Edits to a minibinder against TsaE

The target is the tRNA threonylcarbamoyladenosine biosynthesis protein TsaE from Bacillota.

Target sequence: MSGKICVESRSPAQTELIGEKLAAQLSGGEVIALYGGLGMGKTNFVRGLARGLGVEEGVSSPTFALVNEYHGRLTLYHFDMYRVTTWEDLYSTGFFDYLDTGAVLAVEWSENIQEALPEDSIQVELQRGGTDTDRLITIEGINGL

Starting binder: MSELERKQITLALIIDFLAILEKALAEEGPYMSPERKAQFKRYMAKLRIRIARLKREIAELKARQQ

Predicted complex (target, then binder):
């Protein structure tokens, strides 16, 4: 049974910690759909995911490459769908080739490909909280952190 | 936007996407590995199931408006 979790983050470091805690729940093959505007901390969240998977290399947005690959206890593919505006664009990224690999897919700008995401995707939304540095992080599709 | 309108828009987008994948499979399928082709077909099958469910949900919503 999937539920909805709402967690407050007061800093980029707390955002990373939440991502790290989510990583502990992953067994491989999950799609983590990330939502939220520019500067809401999606890449920080992915950095936390990668750390929780034991990735030792630095994580950065794959803006130029469309996808970055990281190796920990599970393989993590980190997508940036910002420039994807058509279904043809999505097809050309090769996104579908990654879905059956047993890897975890972290997909920034999932708003752009919402209808193409697996229905069992874990959804993570980052919104501005009470202050400019606070974030409200909503996670659907897991039972707990 | 109403629940009916959201589902109608989602249905239209998924139908368009499925058509693009069907075209890609027809044109590129002879050059795909058997594994990649199977991946595409499984994903397309999931889209068709979702289309059928959306059509039922839309019909139910329209019936409630009468």
């Amino acid at each position: 049974m999937s539920g909805k979790i709402c967690v407050e983050s007061r800093s980029p470091a707390q955002t990373e910690l939440i991502g790290e805690k989510l990583a502990a729940q992953l067994s491989g093959g999950e799609v983590i759909a990330l939502y939220g505007g520019l500067g809401m901390g999606k890449t920080n969240f992915v950095r936390g995911l990668a750390r929780g998977l034991g990735v030792e290399e630095g994580v950065s947005s794959p803006t130029f490459a469309l996808v970055n690959e990281y190796h920990g206890r599970l393989t993590l593919y980190h997508f940036d769908m910002y420039r994807v505006t058509t279904w043809e664009d999505l097809y050309s990224t090769g996104f579908f080739d990654y879905l059956d690999t047993g890897a975890v897919l972290a997909v920034e700008w999932s708003e752009n490909i919402q209808e193409a995401l697996p229905e069992d995707s874990i959804q993570v939304e980052l919104q501005r909280g009470g202050t400019d540095t606070d974030r409200l992080i909503t996670i659907e599709g897991i039972n707990g952190l | 936007m109403s629940e009916l309108e959201r589902k109608q828009i989602t249905l239209a987008l998924i139908i368009d996407f499925l058509a693009i994948l069907e075209k890609a499979l027809a044109e590129e399928g002879p050059y795909m590995s058997p594994e990649r082709k199977a991946q595409f077909k499984r994903y397309m099958a999931k889209l068709r199931i979702r289309i059928a469910r959306l059509k039922r949900e839309i019909a139910e919503l329209k019936a409630r408006q009468q």

All structures and binding effects here are model predictions, so experiments might show something different.

1. L13F replaced a leucine in the binder's first helix that lay against target Glu115 and made a backbone hydrogen bond to target Trp87. Relative to the starting design, the edit made the predicted interaction weaker. No reliable pose emerged, but a rigid, uncharged ring may be a poor neighbour for that glutamate.

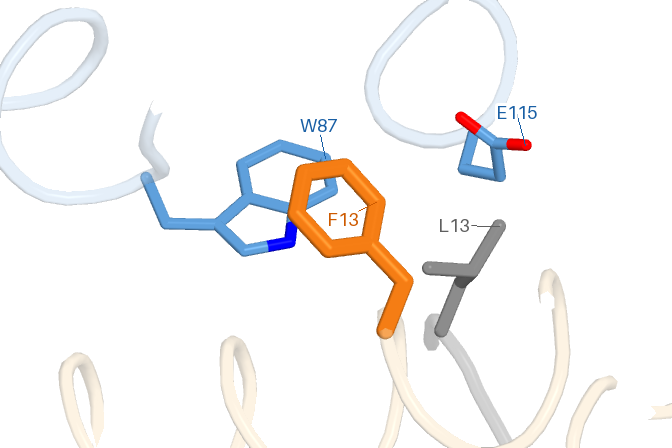
L13F beside target Trp87 and Glu115, with the old side chain in gray, the new one in orange and target residues in blue. These views use one predicted model apiece and draw its polar contacts as dashes; a bond that most other predictions lack is treated as absent in the text.

2. A24I changed a first-helix alanine touching target Tyr91, and Y43F changed a second-helix tyrosine that rested on target Phe96 and Leu99 and hydrogen-bonded to the Ala116 backbone. According to the prediction, the pair made the binder worse at holding the target. The pose was uncertain. Losing the tyrosine hydroxyl is a plausible cause, though this design could not separate the edits.

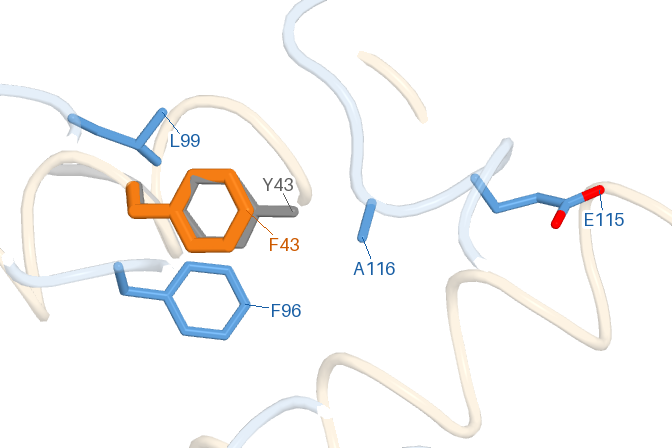
Y43F overlaid on the earlier pose, near target Phe96, Leu99, Glu115 and Ala116.

3. L13D put an acid in place of the leucine beside target Glu115, while Y43F again removed the hydroxyl bonded to target Ala116. With both edits, the computed affinity fell sharply. The binder could not be placed with confidence, but repulsion between its Asp13 and target Glu115 may have added to any cost of Y43F.

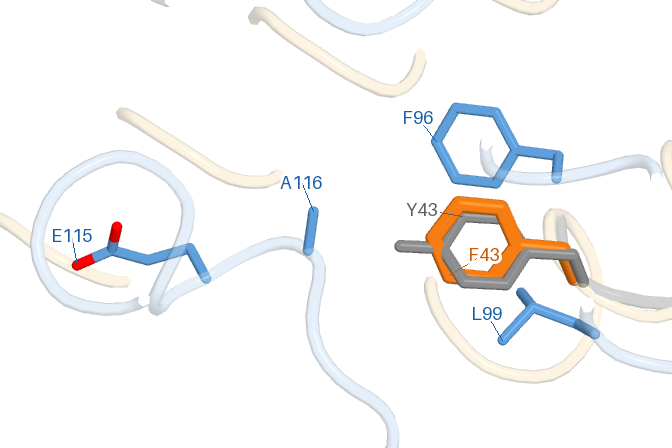
Y43F from this design, laid onto the earlier pose by target Phe96, Leu99 and Ala116.

4. L13K swapped the same leucine, next to target Trp87 and Glu115, for lysine. In the model, this variant seemed to bind far more strongly than the start, and it became the current lead. Binder Lys13 kept the old contacts and added a salt bridge to target Glu115. Its methylene chain probably stood in for leucine while its amine matched the acid.

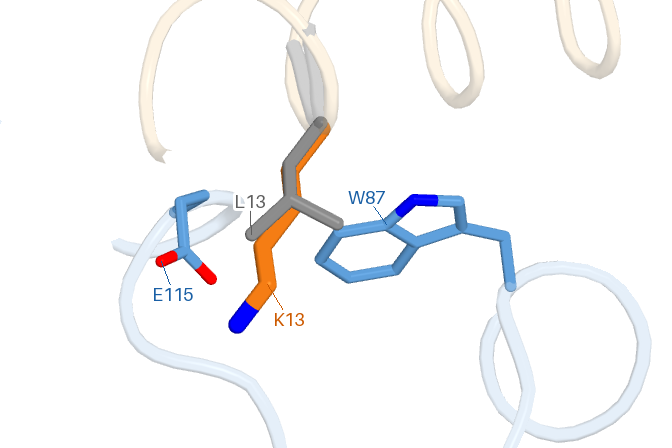
L13K with target Trp87 and Glu115.

5. F17L shrank a first-helix residue nestled against target Trp87, Leu90, Phe96 and Ala116. Relative to the current lead, it made the predicted interaction much stronger and was carried forward. Binder Leu17 gave up only the contact with target Leu90, and binder Leu21 now reached target Phe96. A smaller, more flexible side chain may have let the helix settle better on this hydrophobic patch.

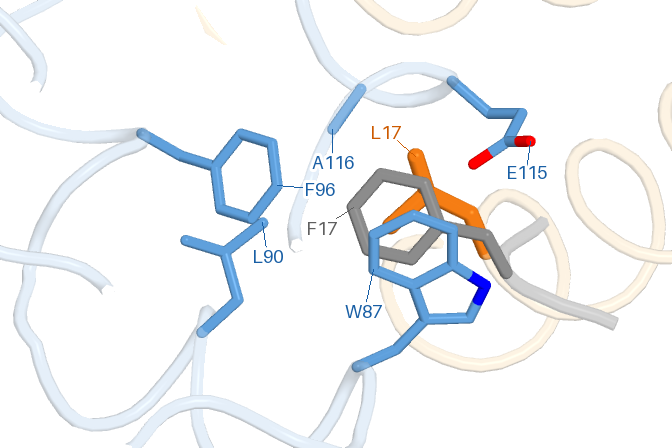
F17L among target Trp87, Leu90, Phe96 and Ala116.

6. I20Y enlarged a first-helix residue lying on target Trp87 and Glu88, and Y43W enlarged the tyrosine at target Phe96, Leu99 and Ala116. The prediction had this binder holding the target less well than the current lead. Binder Tyr20 added target Tyr91, and binder Trp43 spread to target Leu117 and Pro118 but lost the hydrogen bond to Ala116. Other contacts appeared, including a salt bridge from binder Lys46 to target Asp100, yet the missing bond or the extra bulk may have outweighed them.

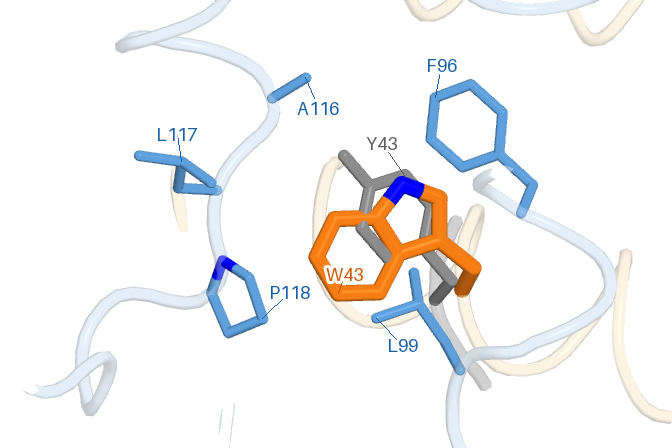
Y43W with target Phe96, Leu99, Ala116, Leu117 and Pro118.

7. L17V shortened the leucine touching target Trp87, Phe96 and Ala116. With this edit, the modelled affinity fell. Valine reached the same residues, but binder Lys13 lost its backbone hydrogen bond to target Trp87, while binder Ile20 and Gln39 picked up target Tyr91 and Asp97, respectively. The patch probably suited leucine's intermediate size, with phenylalanine too bulky and valine too short.

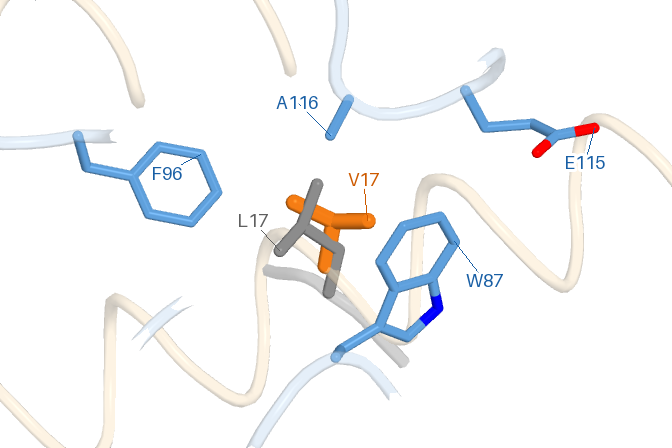
L17V near target Trp87, Phe96 and Ala116.

8. R36K altered a second-helix arginine salt-bridged to target Asp97, and Y43R replaced the tyrosine on target Phe96, Leu99 and Ala116. This variant was predicted to bind less strongly than the current lead. Binder Lys36 kept its bridge. Binder Arg43 lost the Ala116 hydrogen bond and paired with target Asp100, while binder Arg42 lost that partner and binder Gln39 lost its bonds to the target backbone. The disruption suggests Y43R was responsible, although it was not tested alone.

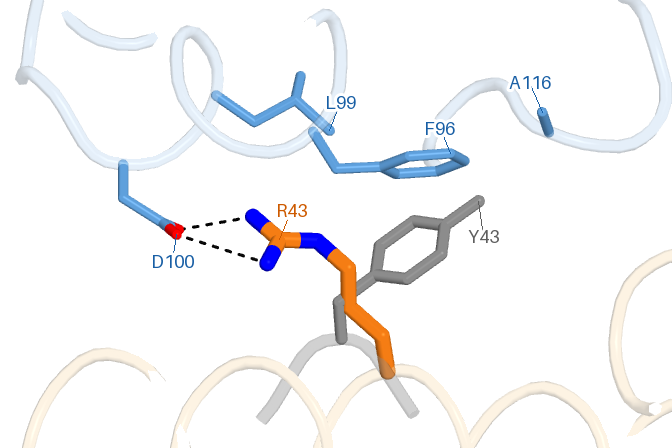
Y43R beside target Phe96, Leu99, Asp100 and Ala116.

9. R42M and R50E replaced second-helix arginines, the former salt-bridged to target Asp100, the latter bridged to target Glu119 and hydrogen-bonded to the Glu115 backbone. Relative to the current lead, they made the computed interaction far weaker. Neither new residue held a steady contact, and the binder shifted. Removing positive charge and adding an acid probably both sat badly with this acidic surface.

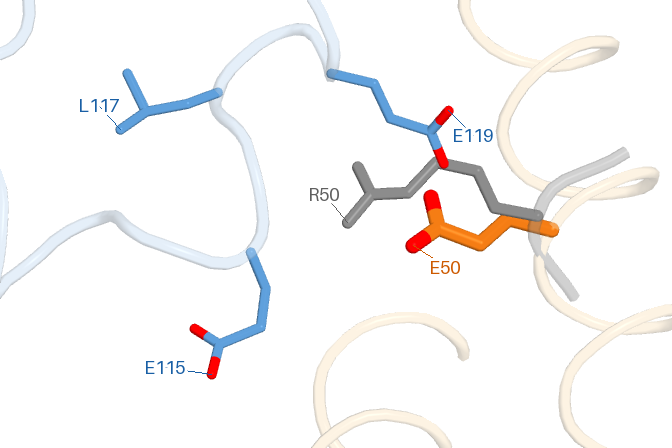
R50E with target Glu115, Leu117 and Glu119.

10. I20V trimmed the isoleucine on target Trp87 and Glu88. Alongside it, Q39R replaced a second-helix glutamine that touched target Leu99 and Asp100 and hydrogen-bonded to the Phe96 and Leu99 backbone. According to the prediction, the pair made the binder better at holding the target, and both were kept. Binder Val20 retained its contacts, while binder Arg39 gave up the backbone bonds and lay against target Asp100 and Thr101. Extra positive charge near an acid may have helped, but neither edit was isolated.

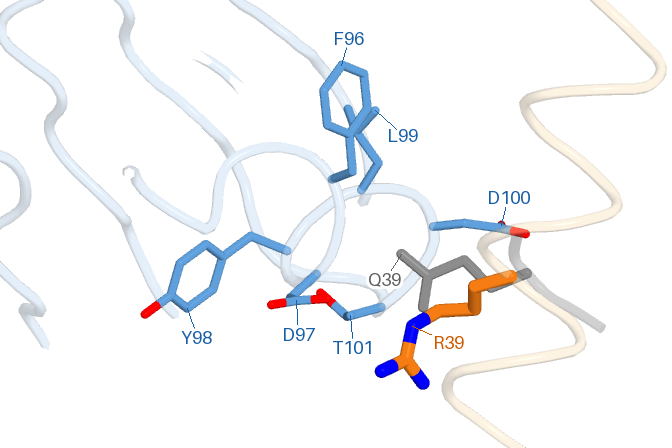
Q39R along the target stretch from Phe96 to Thr101.

11. R42N removed the binder arginine paired with target Asp100. The expected affinity stayed about where it was, so the current lead stood. Binder Asn42 only grazed that aspartate. The salt bridge seemed dispensable, perhaps because binder Arg39 now supplied positive charge nearby.

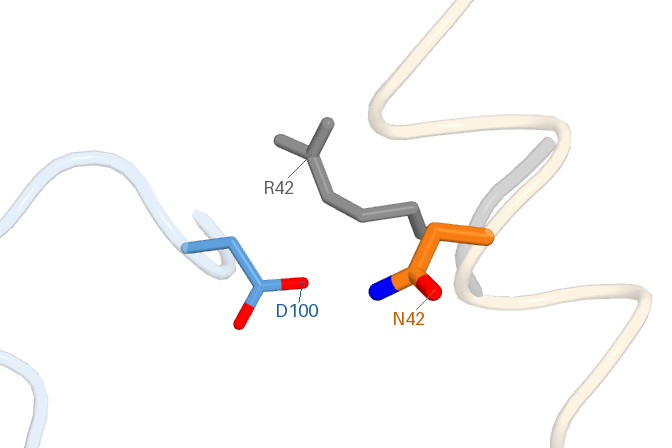
R42N next to target Asp100.

12. R50H replaced the arginine that bridged to target Glu119 and hydrogen-bonded to the target backbone at Glu115 and Leu117. In the model, the variant seemed to bind about as strongly as the current lead, and it was not adopted. Binder His50 made no lasting contact, so the contacts do not explain the tolerance. Design 9 may have suffered more from charge reversal, or from losing both arginines together.

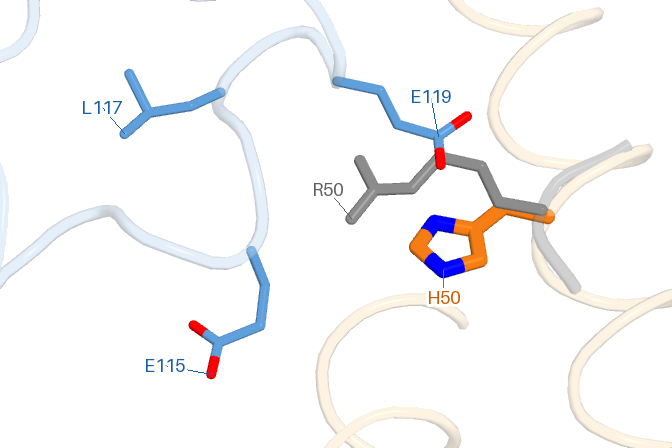
R50H near target Glu115, Leu117 and Glu119.

13. E28I changed a first-helix glutamate that leaned on target Tyr91 and hydrogen-bonded to it. Relative to the current lead, the predicted interaction was neither stronger nor weaker, and the edit was left out. Binder Ile28 hardly reached the tyrosine, and binder Leu21 lost touch with it, which suggests these contacts contributed little.

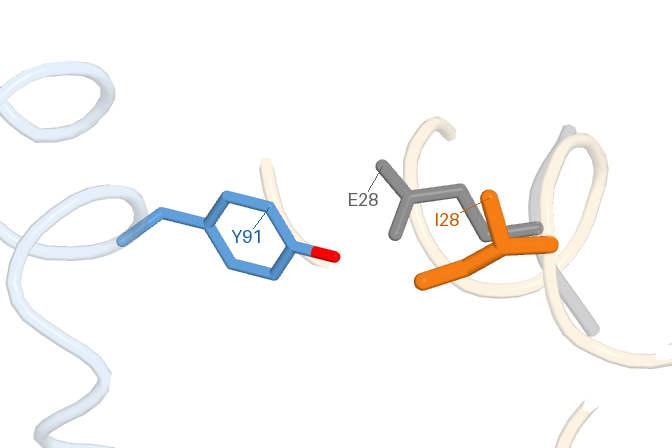
E28I beside target Tyr91.

14. A24I, this time alone, enlarged the alanine facing target Tyr91. The prediction made the binder no better or worse at holding the target, leaving the current lead in place. Binder Ile24 still met the tyrosine, binder Leu21 lost it, and binder Asp16 gained target Trp87. This tolerance points toward Y43F as the problem in design 2, though the background had since changed.

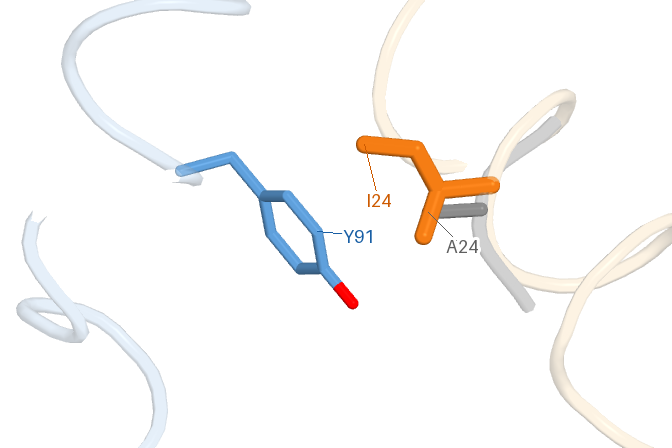
A24I with target Tyr91.

15. R36Q neutralised the arginine paired with target Asp97, and Y43D replaced the tyrosine at target Phe96, Leu99 and Ala116 with an acid. With these edits, the computed affinity fell steeply. There was no dependable pose to inspect. A carboxylate facing hydrophobic residues would probably be costly, and the loss of the salt bridge may have compounded it.

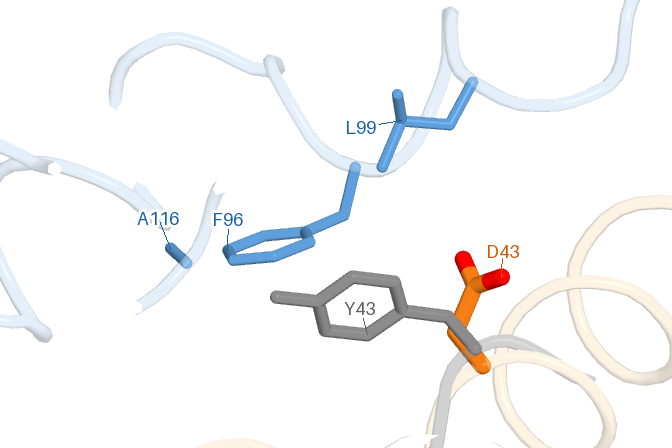
Y43D superimposed on the earlier pose, with target Phe96, Leu99 and Ala116.

16. E28F put an aromatic ring in place of the glutamate hydrogen-bonded to target Tyr91. The variant was predicted to bind about as strongly as the current lead and was not kept. Binder Phe28 merely brushed the tyrosine, and binder Leu21 again lost contact with it. As with isoleucine, added hydrophobic surface apparently found little to cover here.

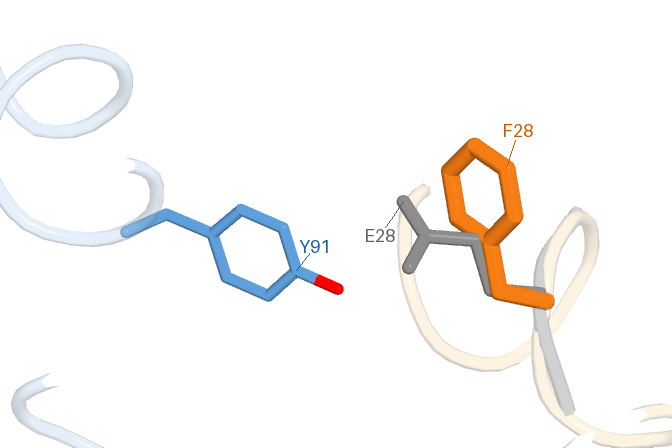
E28F next to target Tyr91.

17. K13R exchanged the lysine engaging target Glu115 and Trp87, while R53H replaced a second-helix arginine salt-bridged to target Glu119. Together they left the modelled interaction about as strong as that of the current lead, which stayed unchanged. Binder Arg13 preserved the lysine's contacts and also lay against target Trp87, whereas binder His53 had no stable partner. Both edits may have been neutral, or a gain may have offset a loss.

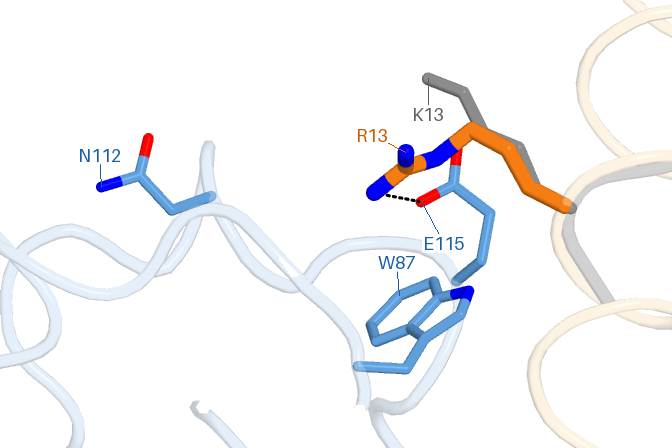
K13R among target Trp87, Asn112 and Glu115.

The best overall was design 10, which carried L13K, F17L, I20V and Q39R. It was predicted to bind far more strongly than the start, with a confidently modelled interface.

Final binder: MSELERKQITLAKIIDLLAVLEKALAEEGPYMSPERKARFKRYMAKLRIRIARLKREIAELKARQQ

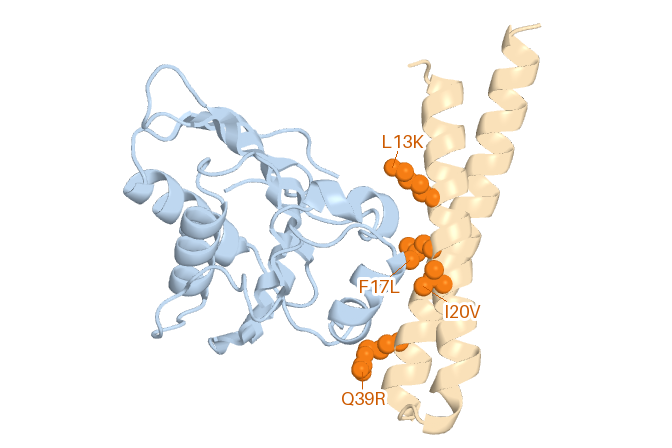
The whole final complex, with the target pale blue, the binder pale orange and side chains that differ from the start as orange spheres.

Against this target, the predictions favor a binder that fits the hydrophobic patch around target Trp87, Phe96 and Ala116 and offers positive charge to the surrounding acids. The clearest preferences are lysine (or possibly arginine) at binder position 13, facing target Glu115, and leucine at position 17, where both phenylalanine and valine did worse. Tyrosine looks preferable at binder position 43, combining ring packing with a hydrogen bond to the target backbone, although its replacements always came with another edit. Binder Val20 and Arg39 are favored as a pair, and a basic residue at position 36 keeps the bridge to target Asp97.

Binder positions 24 and 28 tolerated larger hydrophobic residues without predicted gain, and the arginines at 42, 50 and perhaps 53 seemed individually expendable. The predictions argue against phenylalanine at 13, against stripping several positive charges at once and, on the evidence of paired edits, against acids at 13, 43 or 50.